The target is an LprI-like N-terminal domain protein from Pseudomonadota, annotated as a lysozyme inhibitor; the sequence here may be just one domain. The binding site is mostly helical and rich in charged side chains, and takes in a short stretch of loop.

Target sequence: MIGFRRRSALIAVVLSLSFNFAHAIDNPDTPDLTAEFLSRADAFEQAIYQHAQTTEQTDQAYRDYAEFLDKALNRAYSSLQKNLPEPSKQTLLRSQRLWLQFRDAELDFINGNWTIEQFGSSSAISRHGYRTALIKSRVLELLQYLKNY

The starting design is a 92-residue minibinder that meets this site with its second and third helices.

Starting sequence: MMEEILEKYKKKIEKLKEKMEENPENAEKYLDKGFKLFEKAAKELKEAAEKIGEEGDKEEEDKAYRLLVQISKKLNELRELYYEYAGELNNQ

Computed backbone of the complex, before any changes:
């Protein structure tokens, strides 16, 4: 077992909020999944903000980013599930289902409120930005939870 | 035309759900295929909206985005099934 799970120690660590660097020294071979995700996300964001020169290129770059974010989301969820005790697996599943419903409702609101008819084609690009930010935020939350295991 | 595209892709995603239920060990593979179908649907809906006029009808472009959200909701059914299997398969 690379990491043994100590529910009492986990609770104590969470409550103490001690974020010292001793854990990094004690477990140097564990990859920093959050840092890896952020490094890859930055590359997609550079493709959008620094390299895309047309609306069409920007739209495609956002779609590529969203695909990456969705895959990262599913992978983070699956990795977290592998580490959870059975009751927590069920509550995480419920949480994730509700998050998907929230995301869909948010997209309904955004797409219905900032239409191309009323705001022009730049609104479609802005809506891509909102969508990707929402997914990125959830990936980071799941990766943060995963750090406890 | 757009409604036919919507129904076509909802049916394709439903078939992926059936395949995932039959082969849970390959659930990620079927989910990946679902994301590819979503991108194809996005392209087809955009193309359909542009056929209404050379400049594109803004109302039809907005409709294409609304219908794509409906396909996303169908894709989420497939994703929810994946989430169920990820929990079960990894609990062993």
């Amino acid at each position: 077992m690379i990491g043994f799970r100590r529910r009492s120690a986990l609770i104590a660590v969470v409550l103490s909020l001690s974020f010292n660097f001793a854990h990094a020294i004690d477990n140097p071979d564990t990859p920093d999944l959050t840092a890896e995700f952020l490094s890859r996300a930055d590359a997609f964001e550079q493709a959008i903000y620094q390299h895309a020169q047309t609306t069409e290129q920007t739209d495609q770059a956002y779609r590529d980013y969203a695909e990456f974010l969705d895959k990262a989301l599913n992978r983070a969820y699956s990795s977290l599930q592998k580490n959870l005790p059975e009751p927590s697996k069920q509550t995480l599943l419920r949480s994730q289902r509700l998050w998907l419903q929230f995301r869909d409702a948010e997209l309904d609101f955004i797409n219905g409120n900032w239409t191309i008819e009323q705001f022009g084609s730049s609104s479609a690009i802005s809506r891509h930005g909102y969508r990707t930010a929402l997914i990125k935020s959830r990936v980071l939350e799941l990766l943060q939870y995963l750090k406890n295991y | 035309m757009m409604e036919e595209i919507l129904e076509k892709y909802k049916k394709k995603i439903e078939k992926l759900k059936e395949k995932m239920e039959e082969n849970p060990e390959n659930a990620e593979k079927y989910l990946d295929k679902g994301f590819k179908l979503f991108e194809k649907a996005a392209k087809e809906l955009k193309e359909a909206a542009e056929k209404i006029g050379e400049e594109g009808d803004k109302e039809e472009e907005d409709k294409a985005y609304r219908l794509l959200v409906q396909i996303s909701k169908k894709l989420n059914e497939l994703r929810e099934l994946y989430y169920e299997y990820a929990g079960e398969l990894n609990n062993q």

Every structure and every shift in binding described here is a computed prediction, not a measurement. Each candidate makes one or more changes to the running best, which begins as the starting design.

Problem: Does arginine in place of the binder's Glu28 compromise predicted binding?

Solution: Yes, severely, and the change is dropped. Glu28, on helix 2, has no steady contact with the target, yet the arginine candidate cannot be placed with confidence. No lost contact explains this, though a positive charge may be unwelcome near the target's Lys71 and Arg75.

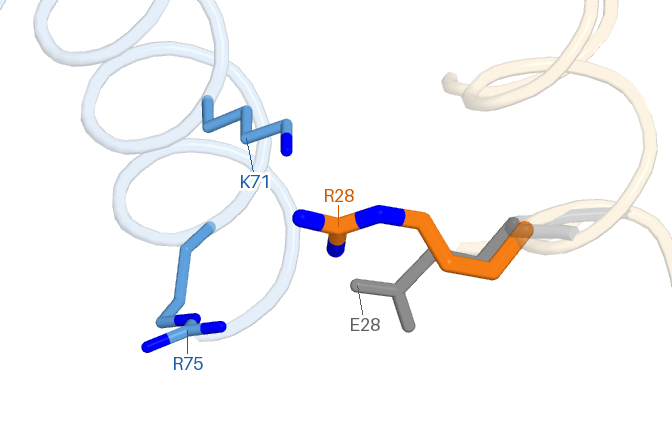
Arginine in place of Glu28, overlaid on the earlier pose near Lys71 and Arg75, with the old side chain gray, the new one orange and target residues blue. Throughout, dashed lines are the polar contacts of just the one model drawn; the description keeps to bonds found in a majority of the models.

Problem: Would leucine in place of Glu61, valine in place of Asn76, glutamate in place of Arg79 and glutamine in place of Glu84 hurt how this binder sticks?

Solution: Yes, they are predicted to hurt badly, leaving no reliable pose. In the running best, these helix 3 residues respectively lean on the target's Ile116, hydrogen-bond to Asp104, and form salt bridges with Asp70 and Arg97. Glutamate at 79 would face a like charge, but no single change can be blamed.

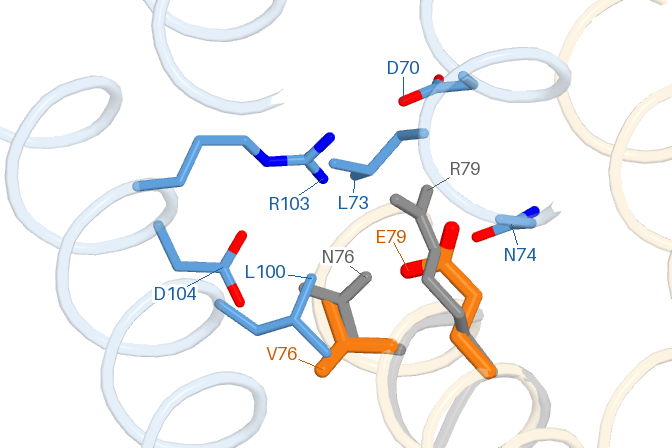
Glutamate in place of Arg79 and valine in place of Asn76, overlaid on the earlier pose near target Asp70, Arg103 and Asp104.

Problem: Is modelled binding diminished with glutamate in place of Lys73?

Solution: Yes, diminished. Lys73, on helix 3, lies against the target's Asp104 and forms a salt bridge with Asp108. Glutamate loses the bridge and only grazes Asp104, while the binder's Asp62 lets go of target Ile116. This acidic patch seems to want a positive partner, so lysine stays.

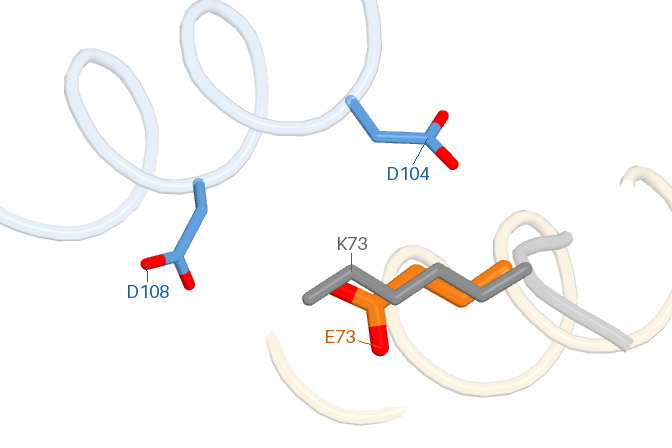
Glutamate in place of Lys73, beside target Asp104 and Asp108.

Problem: Does valine in place of Ala86 impair predicted binding?

Solution: No, it improves it, and this candidate becomes the running best. Late in helix 3, alanine touches only the target's Ser78, whereas valine also reaches Tyr77. Two extra methyl groups probably fill spare room, outweighing a lost hydrogen bond between binder Tyr83 and target Tyr77.

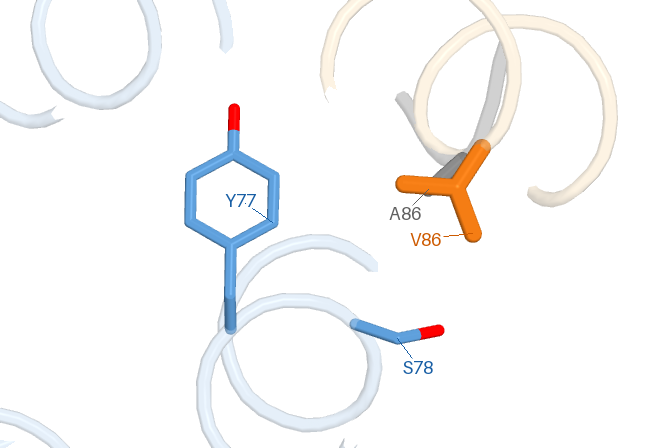
Valine in place of Ala86, beside target Tyr77 and Ser78.

Problem: If lysine in place of Leu81 were the only difference from the running best, would predicted binding remain the same?

Solution: No, it would decrease, so leucine is kept. Neither side chain at this helix 3 position keeps contact with the target, so the cause is probably indirect. Leucine may support the binder's own fold; with lysine, binder Arg79 slips off target Leu100 and binder Asn90 loses a hydrogen bond to the backbone of target Ser78.

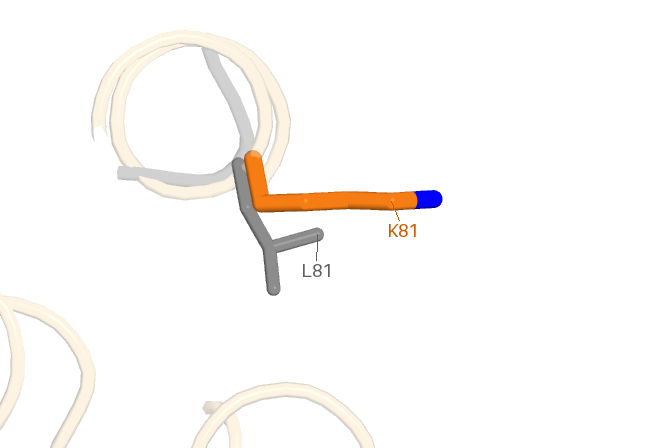
Lysine in place of Leu81, with no target residue close enough to draw.

Problem: Does leucine in place of Tyr83 compromise binding in the model?

Solution: Yes, heavily, and no dependable pose emerges. Tyr83, on helix 3, nestles against the target's Asn74, Tyr77, Gln96 and Leu100, hydrogen-bonding to Asn74 and Gln96. Leucine is hydrophobic but lacks both the ring and the hydroxyl, which suggests that greasiness alone is not enough.

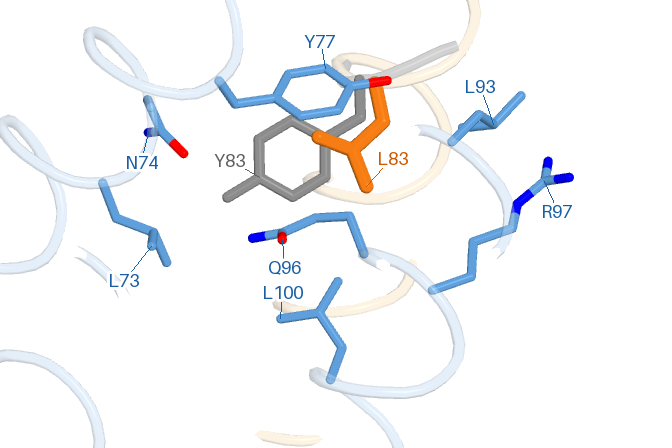
Leucine in place of Tyr83, among target Asn74, Tyr77, Gln96 and Leu100.

Problem: Would arginine in place of Lys46, aspartate in place of Tyr65, glutamate in place of Arg66 and asparagine in place of Val69 hurt binding?

Solution: No, they should help, according to the prediction, and all four enter the running best. On helix 2, Arg46 forms a salt bridge with the target's Asp59, which lysine only brushed. On helix 3, Asp65 trades tyrosine's packing against target Ile116 and Ala124 for a salt bridge with Arg127. Asn69 hydrogen-bonds to target Asp108 and Asn111, where valine made only glancing contact. Position 66 has no steady contact either way. Better polar pairing is a plausible reason, but the credit belongs to the group.

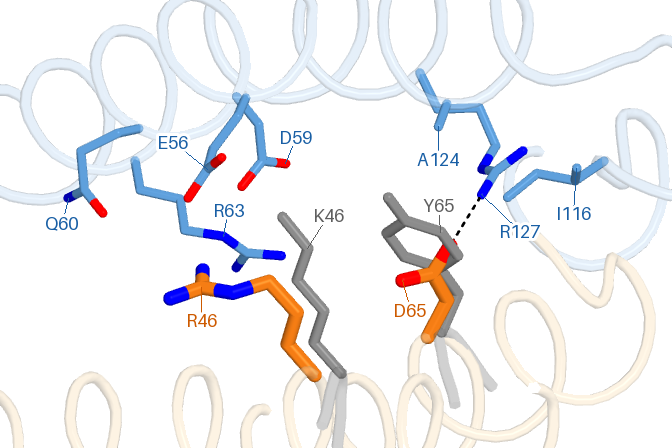
Aspartate in place of Tyr65 and arginine in place of Lys46, with target Asp59, Arg63, Ile116 and Arg127.

Problem: Is predicted binding diminished with tyrosine in place of Val86?

Solution: Yes, greatly, so valine remains. Tyrosine keeps contact with the target's Ser78 but exchanges Tyr77 for Gln81, and the binder's Tyr82 and Asn90 lose their packing on target Asn74 and Lys82. A spot that favors valine over alanine apparently cannot take a large ring.

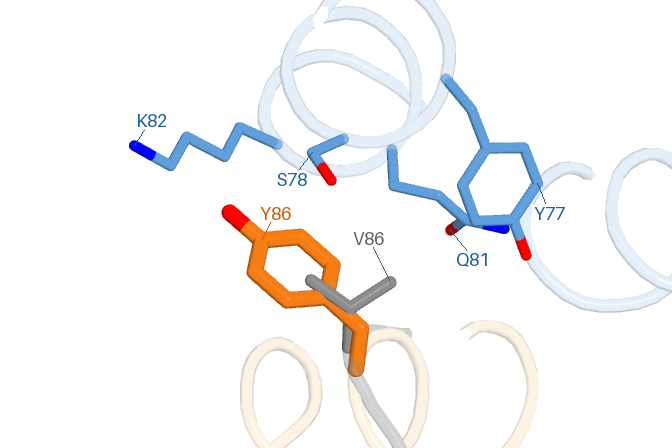
Tyrosine in place of Val86, near target Tyr77, Ser78, Gln81 and Lys82.

Problem: Does phenylalanine in place of Asp65 impair computed binding?

Solution: Yes, it is impaired, and aspartate stays. The ring rests on the target's Ala124, Arg127 and His128 but cannot form aspartate's salt bridge with Arg127. Binder Asp62 picks up that bridge, while binder Asn69 loses its hydrogen bond to target Asn111. Charge pairing appears to be worth more here than added packing.

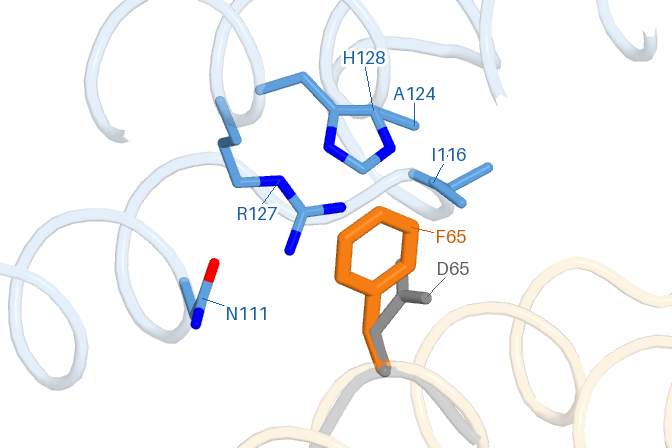
Phenylalanine in place of Asp65, near target Ala124, Arg127 and His128.

Problem: If lysine in place of Ala42 were the only difference, would modelled binding remain the same?

Solution: No, it would decrease, and the change is dropped. Both side chains sit on helix 2 against the target's Arg63, but lysine brings a positive charge to an already positive neighbor. That may be the cost, and binder Asn69 also loses its bond to target Asn111.

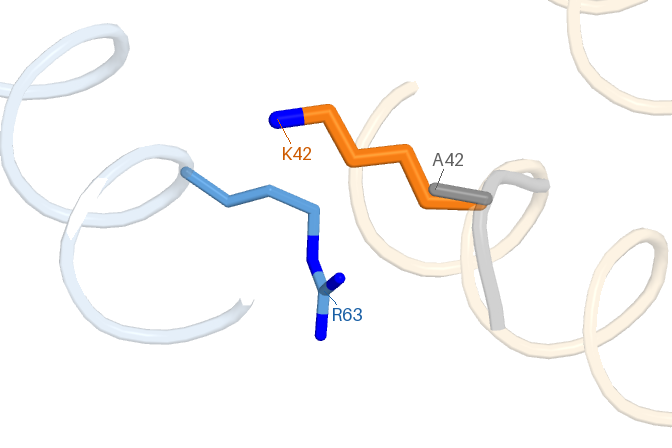
Lysine in place of Ala42, beside target Arg63.

Problem: Does asparagine in place of Tyr83 compromise predicted binding?

Solution: Yes, severely, with no trustworthy pose. Asparagine can hydrogen-bond, but is probably too short to span the target's Asn74 and Gln96 or cover Tyr77 and Leu100. Taken with the leucine result, this suggests the position needs tyrosine's combination of reach, flat surface and polar tip.

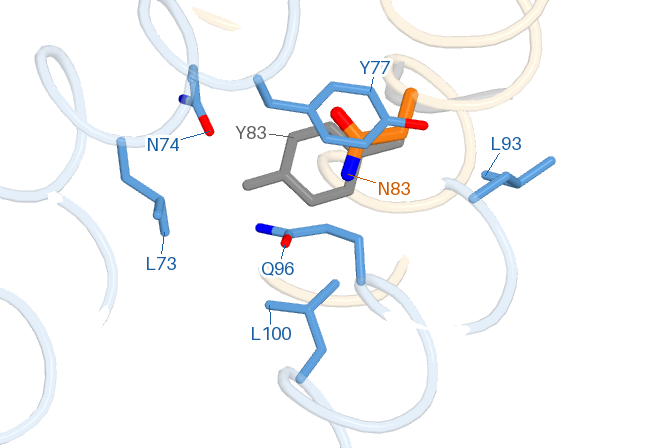
Asparagine in place of Tyr83, overlaid on the earlier pose among target Asn74, Tyr77, Gln96 and Leu100.

Problem: Would tryptophan in place of Ala42 hurt how the binder sticks?

Solution: No, the model expects no real effect, and alanine is retained. Tryptophan also rests on the target's Arg63, though binder Arg46 loses its salt bridge to target Asp59. Since so large a residue is tolerated, lysine's trouble here was more likely charge than size.

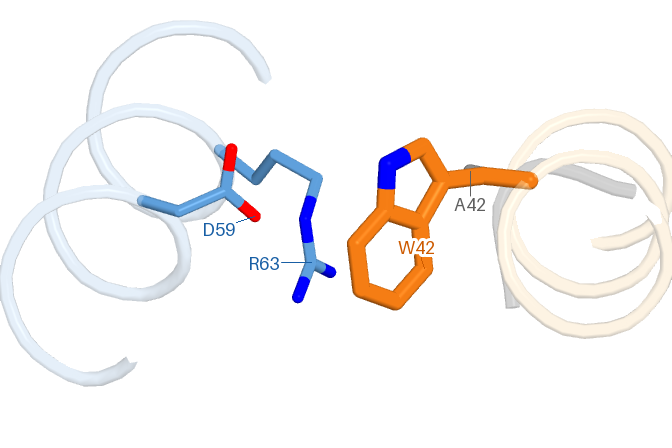
Tryptophan in place of Ala42, near target Asp59 and Arg63.

Problem: Is predicted binding diminished with proline in place of Glu61, glutamine in place of both Asn76 and Arg79, and arginine in place of Glu80?

Solution: Yes, drastically, and the candidate finds no convincing pose. Proline can disrupt a helix, glutamine cannot keep Arg79's salt bridge with the target's Asp70, and arginine at 80 would face target Arg97. Asn76's hydrogen bond to target Asp104 is also at risk. Any of these could contribute.

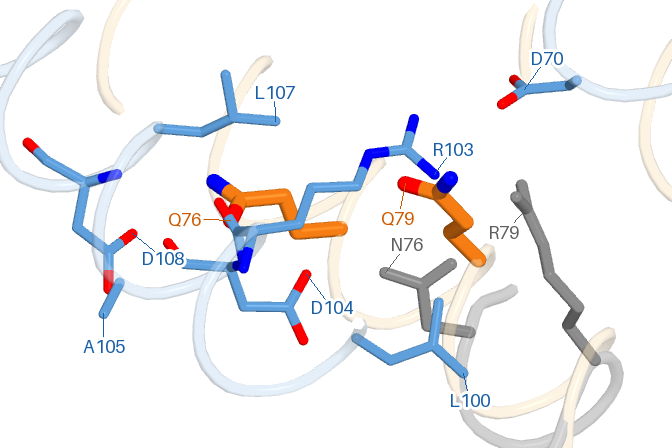
Glutamine in place of both Arg79 and Asn76, overlaid on the earlier pose near target Asp70, Leu100, Arg103 and Asp104.

Problem: Does tyrosine in place of Lys58 impair binding in the model?

Solution: No; binding is left about as it was, and the running best stands. Early in helix 3, lysine lies against the target's Ile116 and Glu117. Tyrosine keeps only Ile116, so the Glu117 contact seems dispensable.

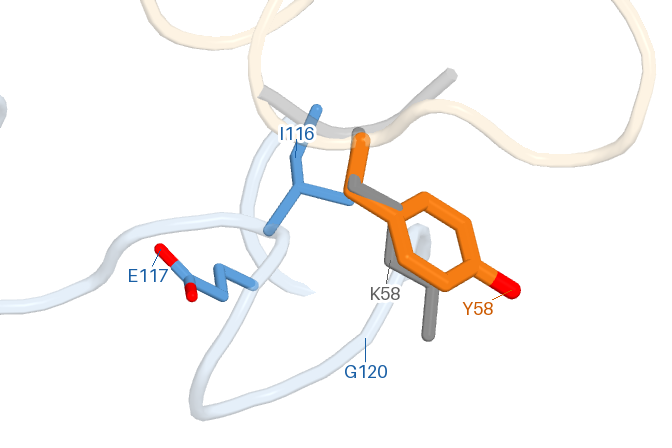
Tyrosine in place of Lys58, near target Ile116, Glu117 and Gly120.

Problem: If asparagine in place of Lys58 were the only difference, would predicted binding remain the same?

Solution: Yes, about the same, and lysine stays. Asparagine likewise touches only the target's Ile116. With three such different side chains performing alike, this position appears permissive.

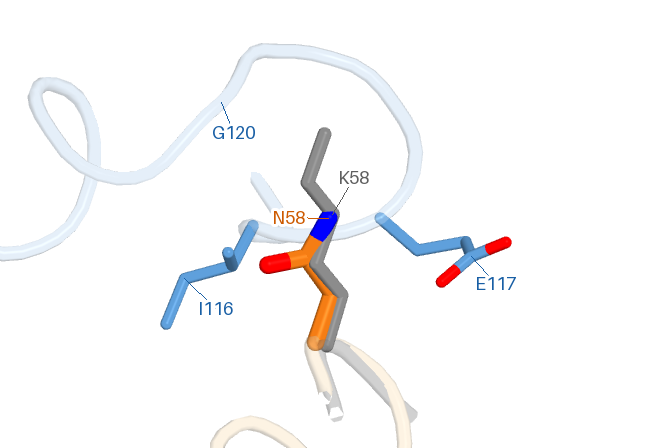
Asparagine in place of Lys58, near target Ile116, Glu117 and Gly120.

Problem: Does glutamate in place of Ser72 compromise predicted binding?

Solution: No, it is an improvement and joins the running best. In the middle of helix 3, serine only skims the target's Arg103. The longer, negative glutamate forms salt bridges with both Arg103 and Arg131, which evidently more than offsets its closeness to target Asp70.

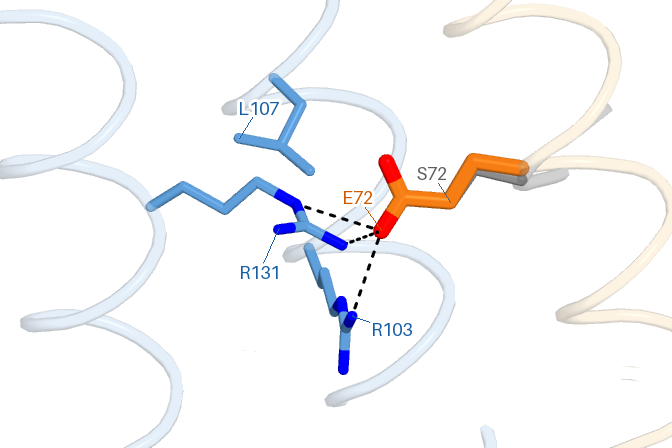
Glutamate in place of Ser72, near target Arg103, Leu107 and Arg131.

Problem: Would tryptophan in place of both Asp32 and Val86, valine in place of Asp62 and threonine in place of Lys73 hurt binding?

Solution: Yes, they are predicted to hurt greatly, and the pose becomes uncertain. Asp32, on helix 2, scarcely meets the target's Lys71, but Asp62 hydrogen-bonds to the backbone of target Ile116 and Glu117, which valine's side chain cannot do. The candidate also removes Lys73's charge and puts a large ring at 86. Each is a plausible liability, though none is isolated here.

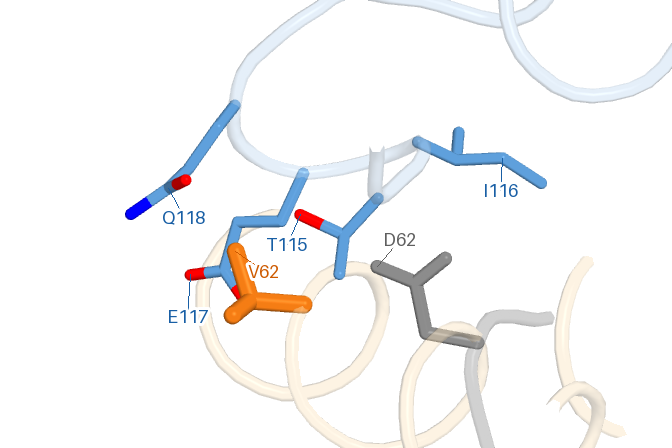
Valine in place of Asp62, overlaid on the earlier pose near target Thr115, Ile116 and Glu117.

Problem: Is modelled binding diminished with leucine in place of Tyr82?

Solution: Yes, sharply, so tyrosine is kept. Both residues lie on helix 3 against the target's Asn74, so direct contacts do not explain the drop. Binder Phe35 shifts from target Lys71 toward Glu67, hinting that the ring helps set how the helices sit.

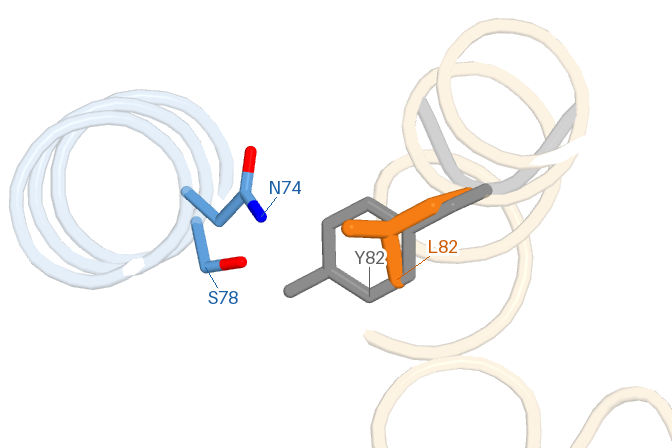
Leucine in place of Tyr82, near target Asn74 and Ser78.

The best design overall carries Arg46, Asp65, Glu66, Asn69, Glu72 and Val86. It is predicted to bind far better than the start, with a confidently modelled interface.

Final sequence: MMEEILEKYKKKIEKLKEKMEENPENAEKYLDKGFKLFEKAAKELREAAEKIGEEGDKEEEDKADELLNQIEKKLNELRELYYEYVGELNNQ

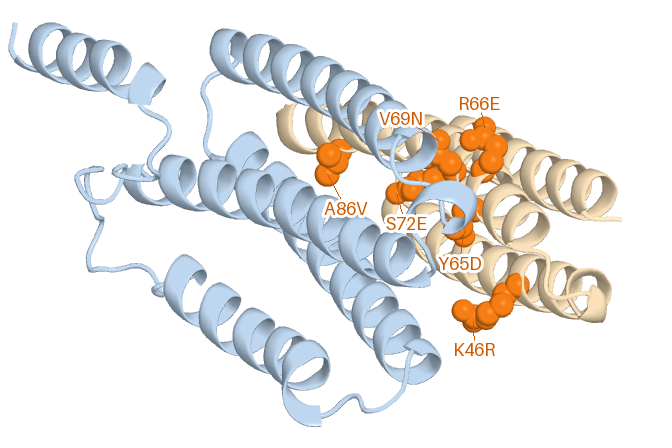
The final complex, with the target pale blue, the binder pale orange and the side chains that differ from the start as orange spheres.

The predictions favor a binder whose third helix answers the target's charges: acids at 65 for Arg127 and at 72 for Arg103 and Arg131, and lysine at 73 for Asp108. They favor tyrosines at 82 and 83 around target Asn74, and a compact hydrophobic valine at 86 against target Tyr77 and Ser78. Binder Arg46, Asp62, Asn69, Asn76, Arg79, Glu80 and Glu84 supply further salt bridges and hydrogen bonds, though none was changed alone.

Position 58 is forgiving, and 42 accepts bulk. The predictions discourage lysine at 42, an acid at 73, phenylalanine at 65, a large ring at 86 and smaller substitutes for either tyrosine. They also favor keeping Glu28 and Leu81, even though neither steadily touches the target.